Biochemist: The target is a cupin type-2 domain-containing protein from an Acidobacteriota bacterium. Its site offers a strand whose backbone needs hydrogen-bond partners, beside a greasy sheet bordered by charged residues. How does a minibinder satisfy both?

The target sequence: MPQLDGGHLKVSVVEVIYGPGESSPPHSYPCAVIGHIVEGAYRTQVEGESEIVYQAGESLYEAPNGTHLVSANASGKEPIKFIAYFHLRP

The starting binder: GIRQFIFTLDFDDDTLWASGSGVDEAEQTDNVLKVKPTQDPKTIQAIVEILKFMEKEVNFDINYRVSEDGKTLEIEIKKREQ

Predicted complex (target, then binder):
């Protein structure tokens, strides 16, 4: 039997800018998220995991259904820009 | 925060599609998509880096090429046979 879900890949690409000190409230996505930091430093924490700060040039992966307790600009002085990819289908 | 939609990549049944306000033009043949994103070269490079990362996390082979002027991105996606 062919794998119907294994033949479909859908990704939405979004540019995100956080100003100095900006953060998002706690949230969760039902899909995987892949990110790449273009400038600045991005601070994130998924419930049950350690906090991570990503620098420009680094990429990240966030599994589906994780609770993002922290999603924030790591700086109170500089903006960040990152590209977020929402993996809408496996 | 400011969020700008760039585009969606959609690969289904060996067909690759792209759509979005962040693309000046797109040309699609079989499983190869050639797009001209409206984004600056840094953002295009970020898209390339995400494709590299995505390949590690999904069951698809993702090949890409950026033109010499940095303005055209070619993406080929293939389902892994294993």
């Amino acid at each position: 039997m062919p794998q119907l879900d294994g033949g479909h890949l859908k990704v939405s690409v979004v540019e995100v800018i956080y100003g100095p000190g900006e953060s998002s409230p706690p949230h969760s996505y039902p899909c995987a998220v892949i990110g790449h930091i273009v400038e600045g430093a991005y601070r994130t924490q998924v419930e049950g995991e350690s906090e991570i700060v990503y620098q420009a040039g680094e990429s990240l992966y966030e599994a589906p259904n994780g609770t993002h307790l922290v999603s924030a600009n790591a700086s109170g002085k500089e903006p960040i820009k990152f590209i977020a990819y929402f993996h809408l289908r496996p | 925060g400011i969020r700008q939609f760039i585009f969606t990549l959609d690969f289904d049944d060996d067909t690759l599609w792209a759509s979005g306000s962040g693309v000046d033009e797109a040309e699609q043949t079989d499983n190869v998509l050639k797009v001209k994103p409206t984004q600056d070269p840094k953002t295009i490079q970020a898209i390339v880096e995400i494709l590299k990362f995505m390949e590690k996390e999904v069951n698809f082979d993702i090949n890409y090429r950026v033109s010499e002027d940095g303005k055209t991105l070619e993406i080929e996606i293939k389902k892994r046979e294993q």

Structural biologist: The binder lays its first strand alongside target residues 9 to 17 and rests its first helix across target I34, H36, I83 and Y85. All structures and outcomes here are computed, with no experimental check. Each design is compared with the parent sequence, the best so far, which changes only when I say so.

Biochemist: What happens to affinity when F7→L + D12→T enters the binder?

Structural biologist: Predicted affinity falls sharply. In the parent, strand residue F7 pairs its backbone with target V13 and leans against it, while loop residue D12 touches target H8. Both replacements could weaken that pairing region, but the variant has no reliable placement, so I cannot assign blame.

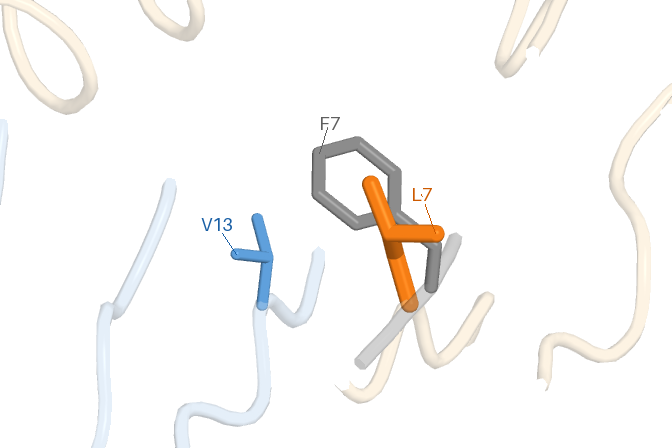
F7→L near target V13, with the old side chain gray, the new one orange and target residues blue. The close-ups each come from a single predicted structure, whose polar contacts are dashed; only those that persist from model to model count as bonds in the text.

Biochemist: How does L9→Q + F11→Q look for binding?

Structural biologist: Very poor, as predicted. Binder L9 pairs with the backbone of target V11, and F11, in the following loop, pairs with and covers target L9. No dependable complex emerges. Glutamine keeps the backbone groups, so losing nonpolar side chains is the likelier problem.

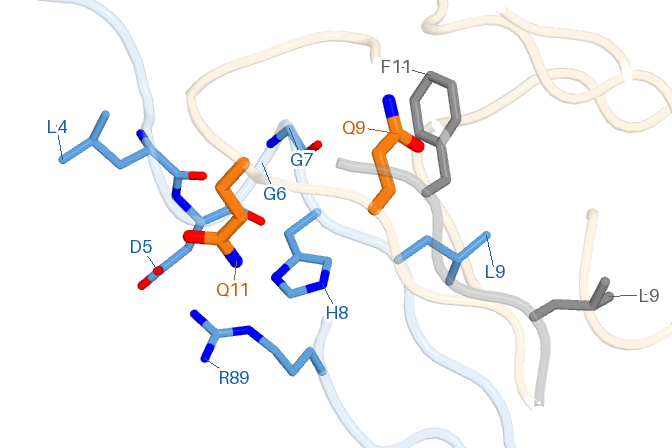
L9→Q + F11→Q laid onto the parent's pose, near target G7, H8 and L9.

Biochemist: After D40→I + K79→L, does the binder attach better?

Structural biologist: No, it is expected to attach far less well. Loop residue D40 grazes target K81, while K79, on the binder's last strand, makes no lasting contact. Removing an acid near a lysine may hurt, as may making the surface greasier, but the pose is too uncertain to tell.

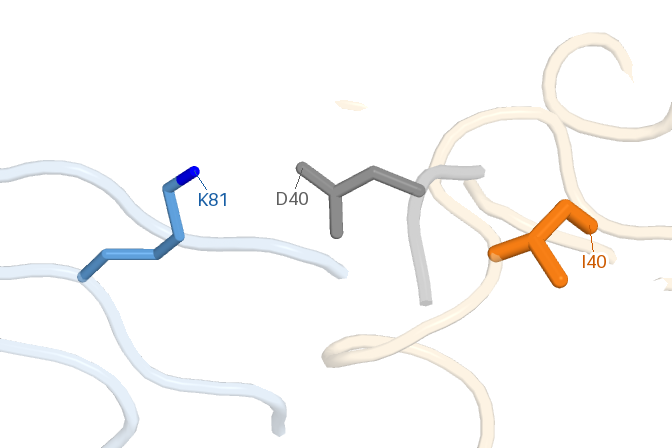
D40→I near target K81.

Biochemist: Would I6→L + F7→I make binding worse or better?

Structural biologist: Worse, by prediction. Binder I6 pairs with target V13 and contacts V13, V14 and E15; leucine touches target S12 instead. I7 keeps its backbone bond to V13 but loses the side-chain contact. Binder R3, F5 and T43 gain contacts with target E15, yet Q4 loses its backbone pairing there. The strand seems to sit less well.

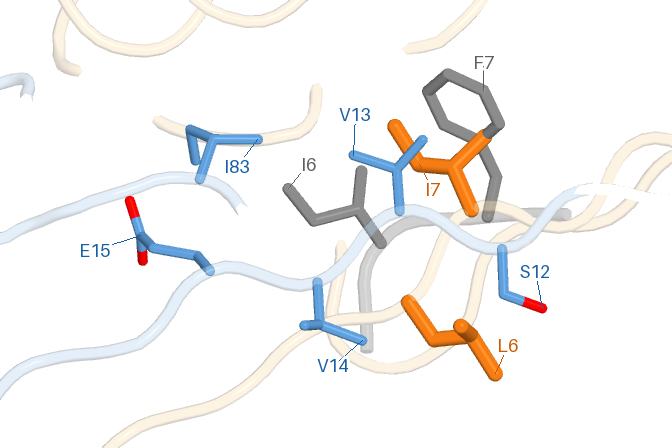
I6→L + F7→I beside target S12, V13, V14 and E15.

Biochemist: Is the V58→N + F60→T variant a stronger binder?

Structural biologist: No, it is modelled as weaker. Loop residue V58 rests against target L9, whereas asparagine only brushes target L9 and Y85. Strand residue F60 grazes target G7, and threonine makes no lasting contact. A polar amide plausibly makes a poor neighbour for that leucine.

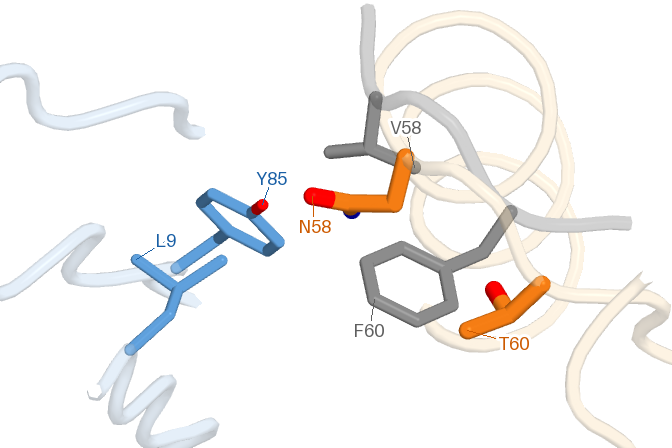
V58→N + F60→T near target L9 and Y85, with the old binder laid onto the new pose.

Biochemist: What does F11→L + E49→L do to affinity?

Structural biologist: Computed affinity holds steady. Binder L11 keeps the backbone pairing with target L9 but gives up the ring's side-chain contact. On the helix, L49 lies against target H36, as glutamate did. Either both edits are tolerated or their effects cancel.

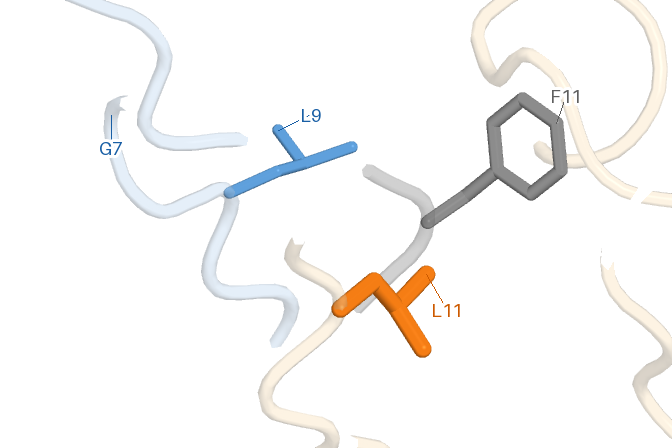
F11→L near target G7 and L9.

Biochemist: What is the outlook for F7→W + F11→V?

Structural biologist: Poor; predicted binding deteriorates. The parent's phenylalanines cover target V13 and L9, and the variant finds no trustworthy pose. Tryptophan may be too bulky, or valine too short, even though both are hydrophobic.

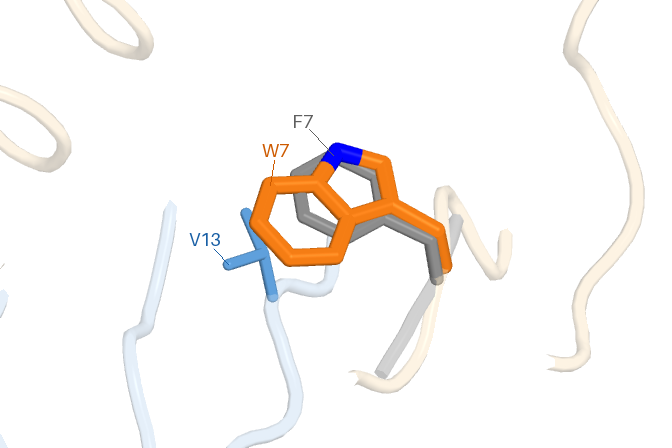
F7→W near target V13.

Biochemist: Does I47→V + F53→W help the binder attach?

Structural biologist: No, it is predicted to attach less well. Both sit on the helix. V47 brushes target V13, where isoleucine had no persistent contact, and W53 meets target I34, S59 and Y61 just as phenylalanine did. Binder T43 even gains a hydrogen bond to target E15. These contacts do not explain the decline.

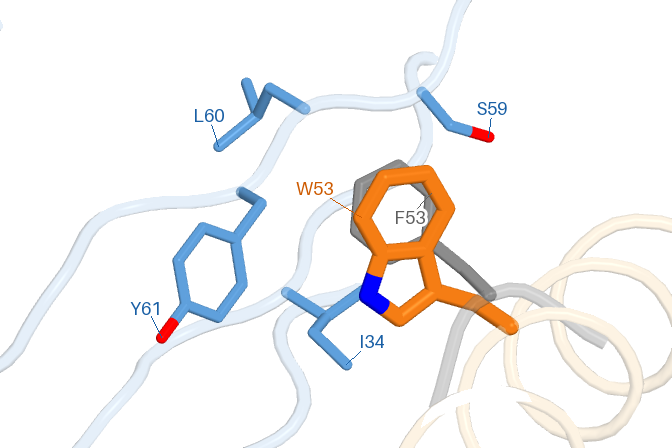
F53→W beside target I34, S59, L60 and Y61.

Biochemist: Worse or better with Q4→F + I6→A?

Structural biologist: Worse in the prediction, with no credible placement. Binder Q4 pairs with the backbone of target E15, and I6 with V13. Alanine removes most of a branched side chain that favors strands and lies along target V13 to E15. That could loosen the pairing, though the new ring may also contribute.

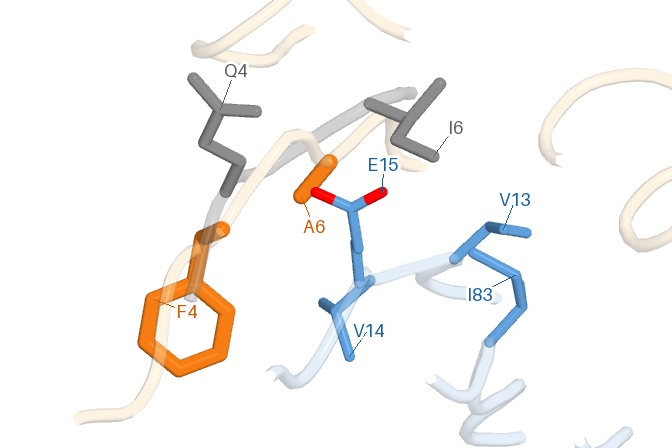
Q4→F + I6→A near target V13, V14, E15 and I83.

Biochemist: Does Q39→R + F60→A give a stronger binder?

Structural biologist: Yes, stronger as modelled, and this becomes the parent sequence. Loop residue Q39 only skims target E15, but arginine lies against it and forms a salt bridge. A60 gives up a faint contact with target G7. Along the helix, T43 moves from target I83 to K81, I50 gains V13 and F53 gains Y85. Charge pairing is an attractive explanation, although the edits are not separated.

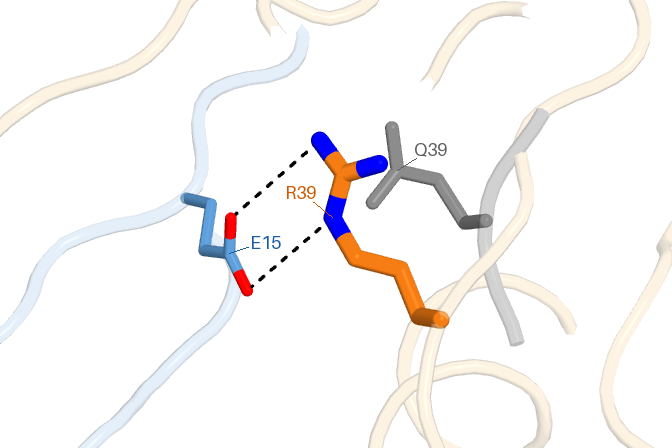
Q39→R beside target E15.

Biochemist: How does affinity respond to R39→Y + N59→L?

Structural biologist: Predicted affinity falls. Tyrosine loses the salt bridge and merely grazes target E15, while loop position 59 makes no lasting contact with either side chain. Binder T43 returns from target K81 to I83, and I6 gains E15 and I83. The result supports a role for the positive charge at 39.

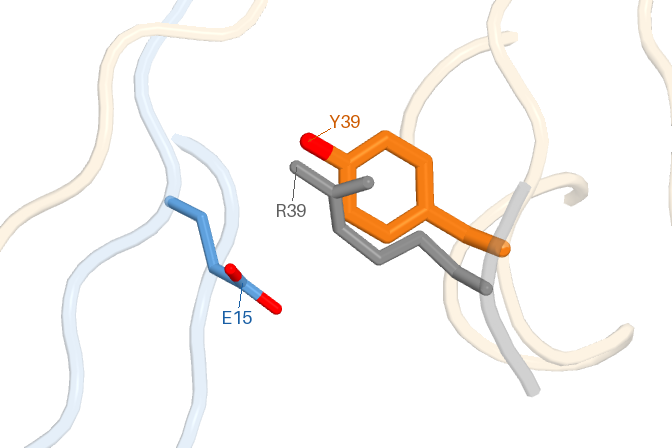
R39→Y beside target E15.

Biochemist: How does D12→E + E57→R look?

Structural biologist: Unremarkable, with computed binding essentially unchanged. Binder E12 still touches target H8 but loses aspartate's hydrogen bond. On the helix, E57 contacts target M1, whereas arginine brushes Y85 and H87. That hydrogen bond appears dispensable.

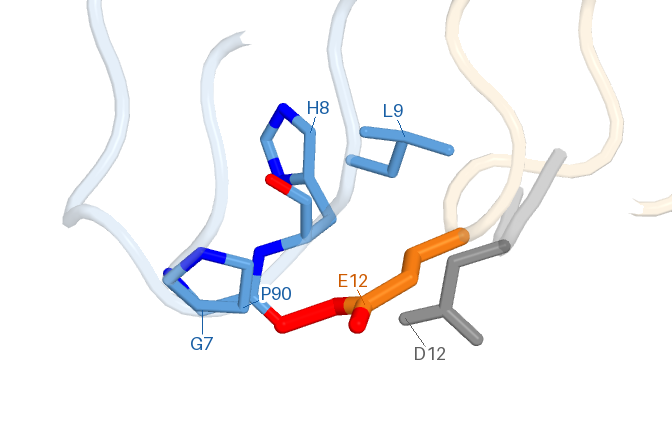
D12→E near target G7, H8, L9 and P90.

Biochemist: Does the binder hold on better after A46→L + I50→L?

Structural biologist: No, its predicted hold is much poorer, and its position is uncertain. Both residues face the sheet from the helix, A46 against target H36 and I83, and I50 among V13, I34, G35, I83 and Y85. Leucine may crowd the alanine's space or fit the isoleucine's niche badly.

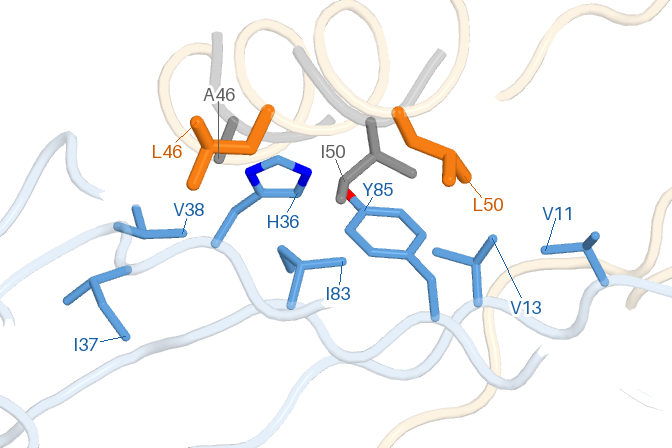
A46→L + I50→L facing target V13, H36, I83 and Y85.

Biochemist: Would F7→L + F11→L be worse or better?

Structural biologist: Neither, in the prediction. Both leucines retain their backbone pairing. L7 still contacts target V13, and L11 touches target V11 in place of L9. Binder D12 loses its hydrogen bond to target H8, and E49 leaves H36. Neither ring seems essential, which casts suspicion on D12→T in the first design, although the parent differed.

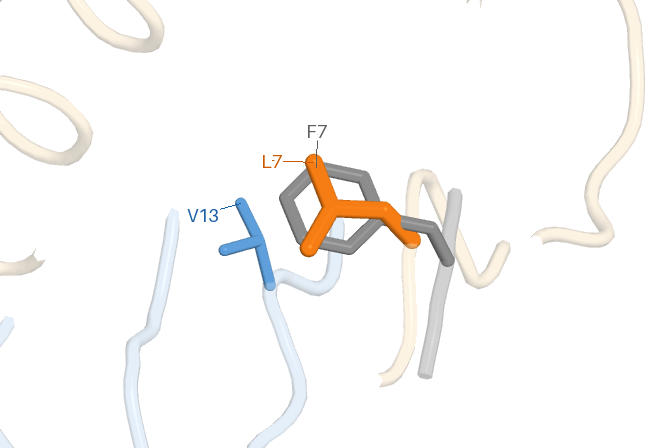
F7→L beside target V13.

Biochemist: Is L9→D + A46→S a stronger binder?

Structural biologist: No, it is expected to be far weaker, with no convincing pose. Binder L9 pairs with and leans on target V11, while A46 meets target H36 and I83. Burying a carboxylate or hydroxyl costs hydration, which probably matters here. The earlier design with glutamine at binder position 9 points the same way.

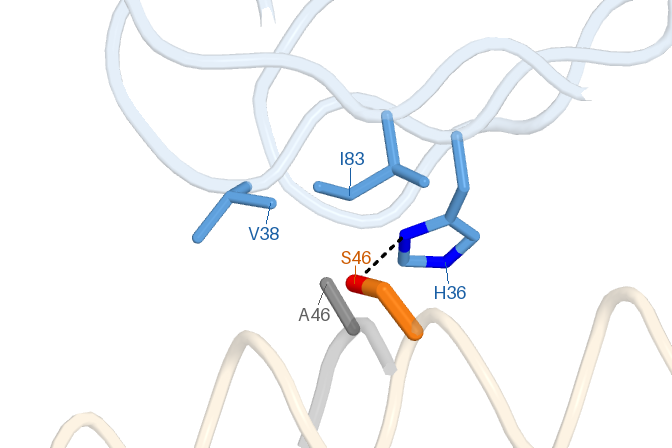
A46→S near target H36, V38 and I83.

Biochemist: What happens to affinity with G1→N + F7→Y?

Structural biologist: Computed affinity falls. At the binder's tip, N1 keeps glycine's backbone bond to target E22, touches Y18 and hydrogen-bonds to the S23 backbone. Y7 keeps phenylalanine's contacts with target V13. The added contacts leave the drop unexplained, though the tyrosine hydroxyl may be awkward in nonpolar surroundings.

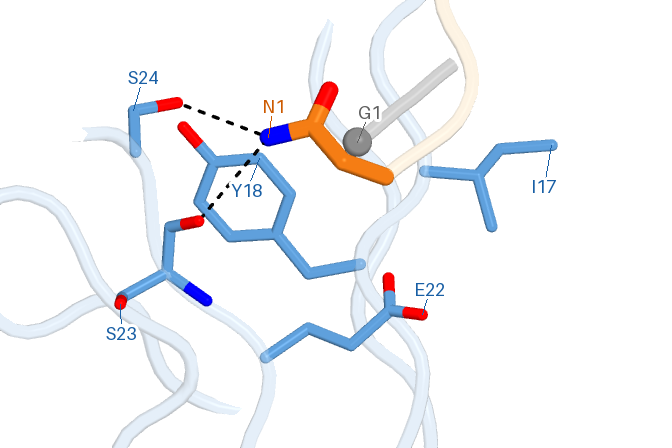
G1→N near target Y18, E22 and S23.

Biochemist: How does binding look with F7→R + E57→R?

Structural biologist: Very poor in the model. Binder R7 loses the pairing with target V13 and only skims V11 and S12. Along the strand, R3 loses target V16, and F5 and T8 lose S12. R57 again trades target M1 for light contact with Y85 and H87. Since E57→R was tolerated alongside D12→E, the charge at 7 is the likelier cause.

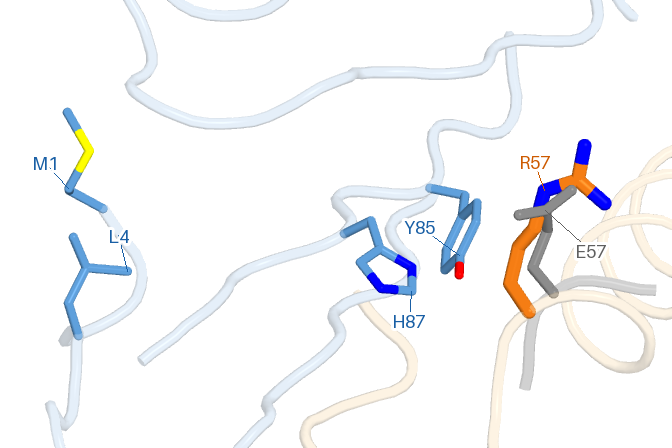
E57→R near target M1, L4, Y85 and H87.

Biochemist: After D12→E + E49→L, does the binder attach better?

Structural biologist: Yes, it is predicted to attach better, and this becomes the parent sequence. Binder E12 touches target H8 without the hydrogen bond, L49 keeps the contact with target H36, and I50 loses target I34 and G35. Leucine may suit the histidine's ring face, but the contacts show no clear gain. Each edit previously appeared in a neutral pair, so neither earns sole credit.

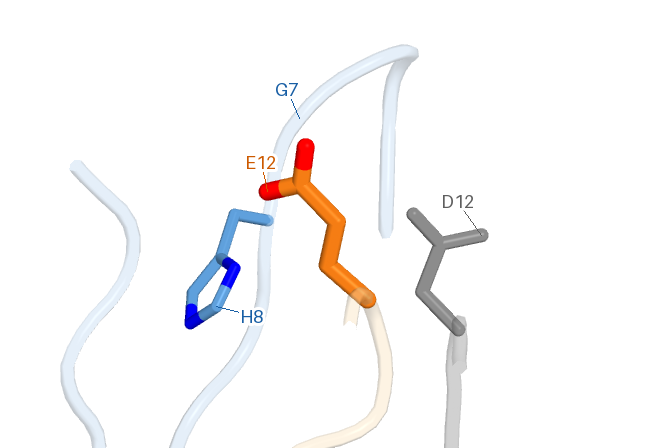
D12→E near target G7 and H8.

Biochemist: Would I6→V + M54→A make it worse or better?

Structural biologist: Much worse, as computed. Binder V6 still pairs with and touches target V13, helix residue A54 still meets target Y85, and D10 gains target K10. The contacts alone do not account for this; the shorter side chains may leave gaps at the interface or within the binder.

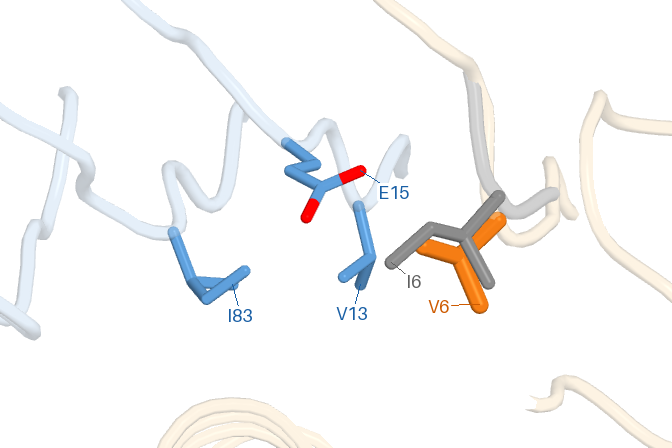
I6→V beside target V13, E15 and I83.

Biochemist: Which design is best overall?

Structural biologist: The one carrying D12→E + Q39→R + E49→L + F60→A. It is predicted to bind far better than the start, with a confidently modelled interface.

Its sequence: GIRQFIFTLDFEDDTLWASGSGVDEAEQTDNVLKVKPTRDPKTIQAIVLILKFMEKEVNADINYRVSEDGKTLEIEIKKREQ

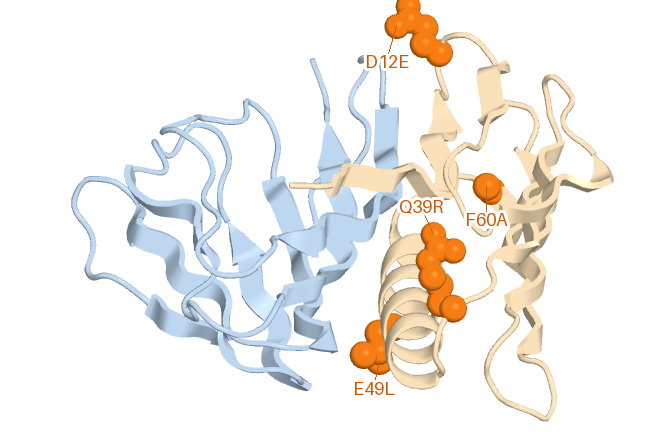
The final complex, with the target pale blue, the binder pale orange and side chains that differ from the start as orange spheres.

Biochemist: So what does this target want from a binder?

Structural biologist: The predictions favor a strand paired along target residues 9 to 17, with isoleucine at binder position 6, leucine at 9, and phenylalanine or leucine at 7 and 11. On the helix they favor small A46 and hydrophobic L49, I50, F53 and M54 over target I34, H36, I83 and Y85, followed by V58 against target L9 and V11. At the rim they favor complementary charges, with binder R39 on target E15 and D40 on target K81, plus an acidic residue at 12 beside target H8.

Because the edits came in pairs, individual preferences remain inferences. Still, the predictions argue against polar or charged residues at binder positions 7, 9 and 58, against enlarging 46 or 53, and against trimming 6 or 54. They also warn that a similar hydrophobic side chain, or an extra contact, need not mean a better fit.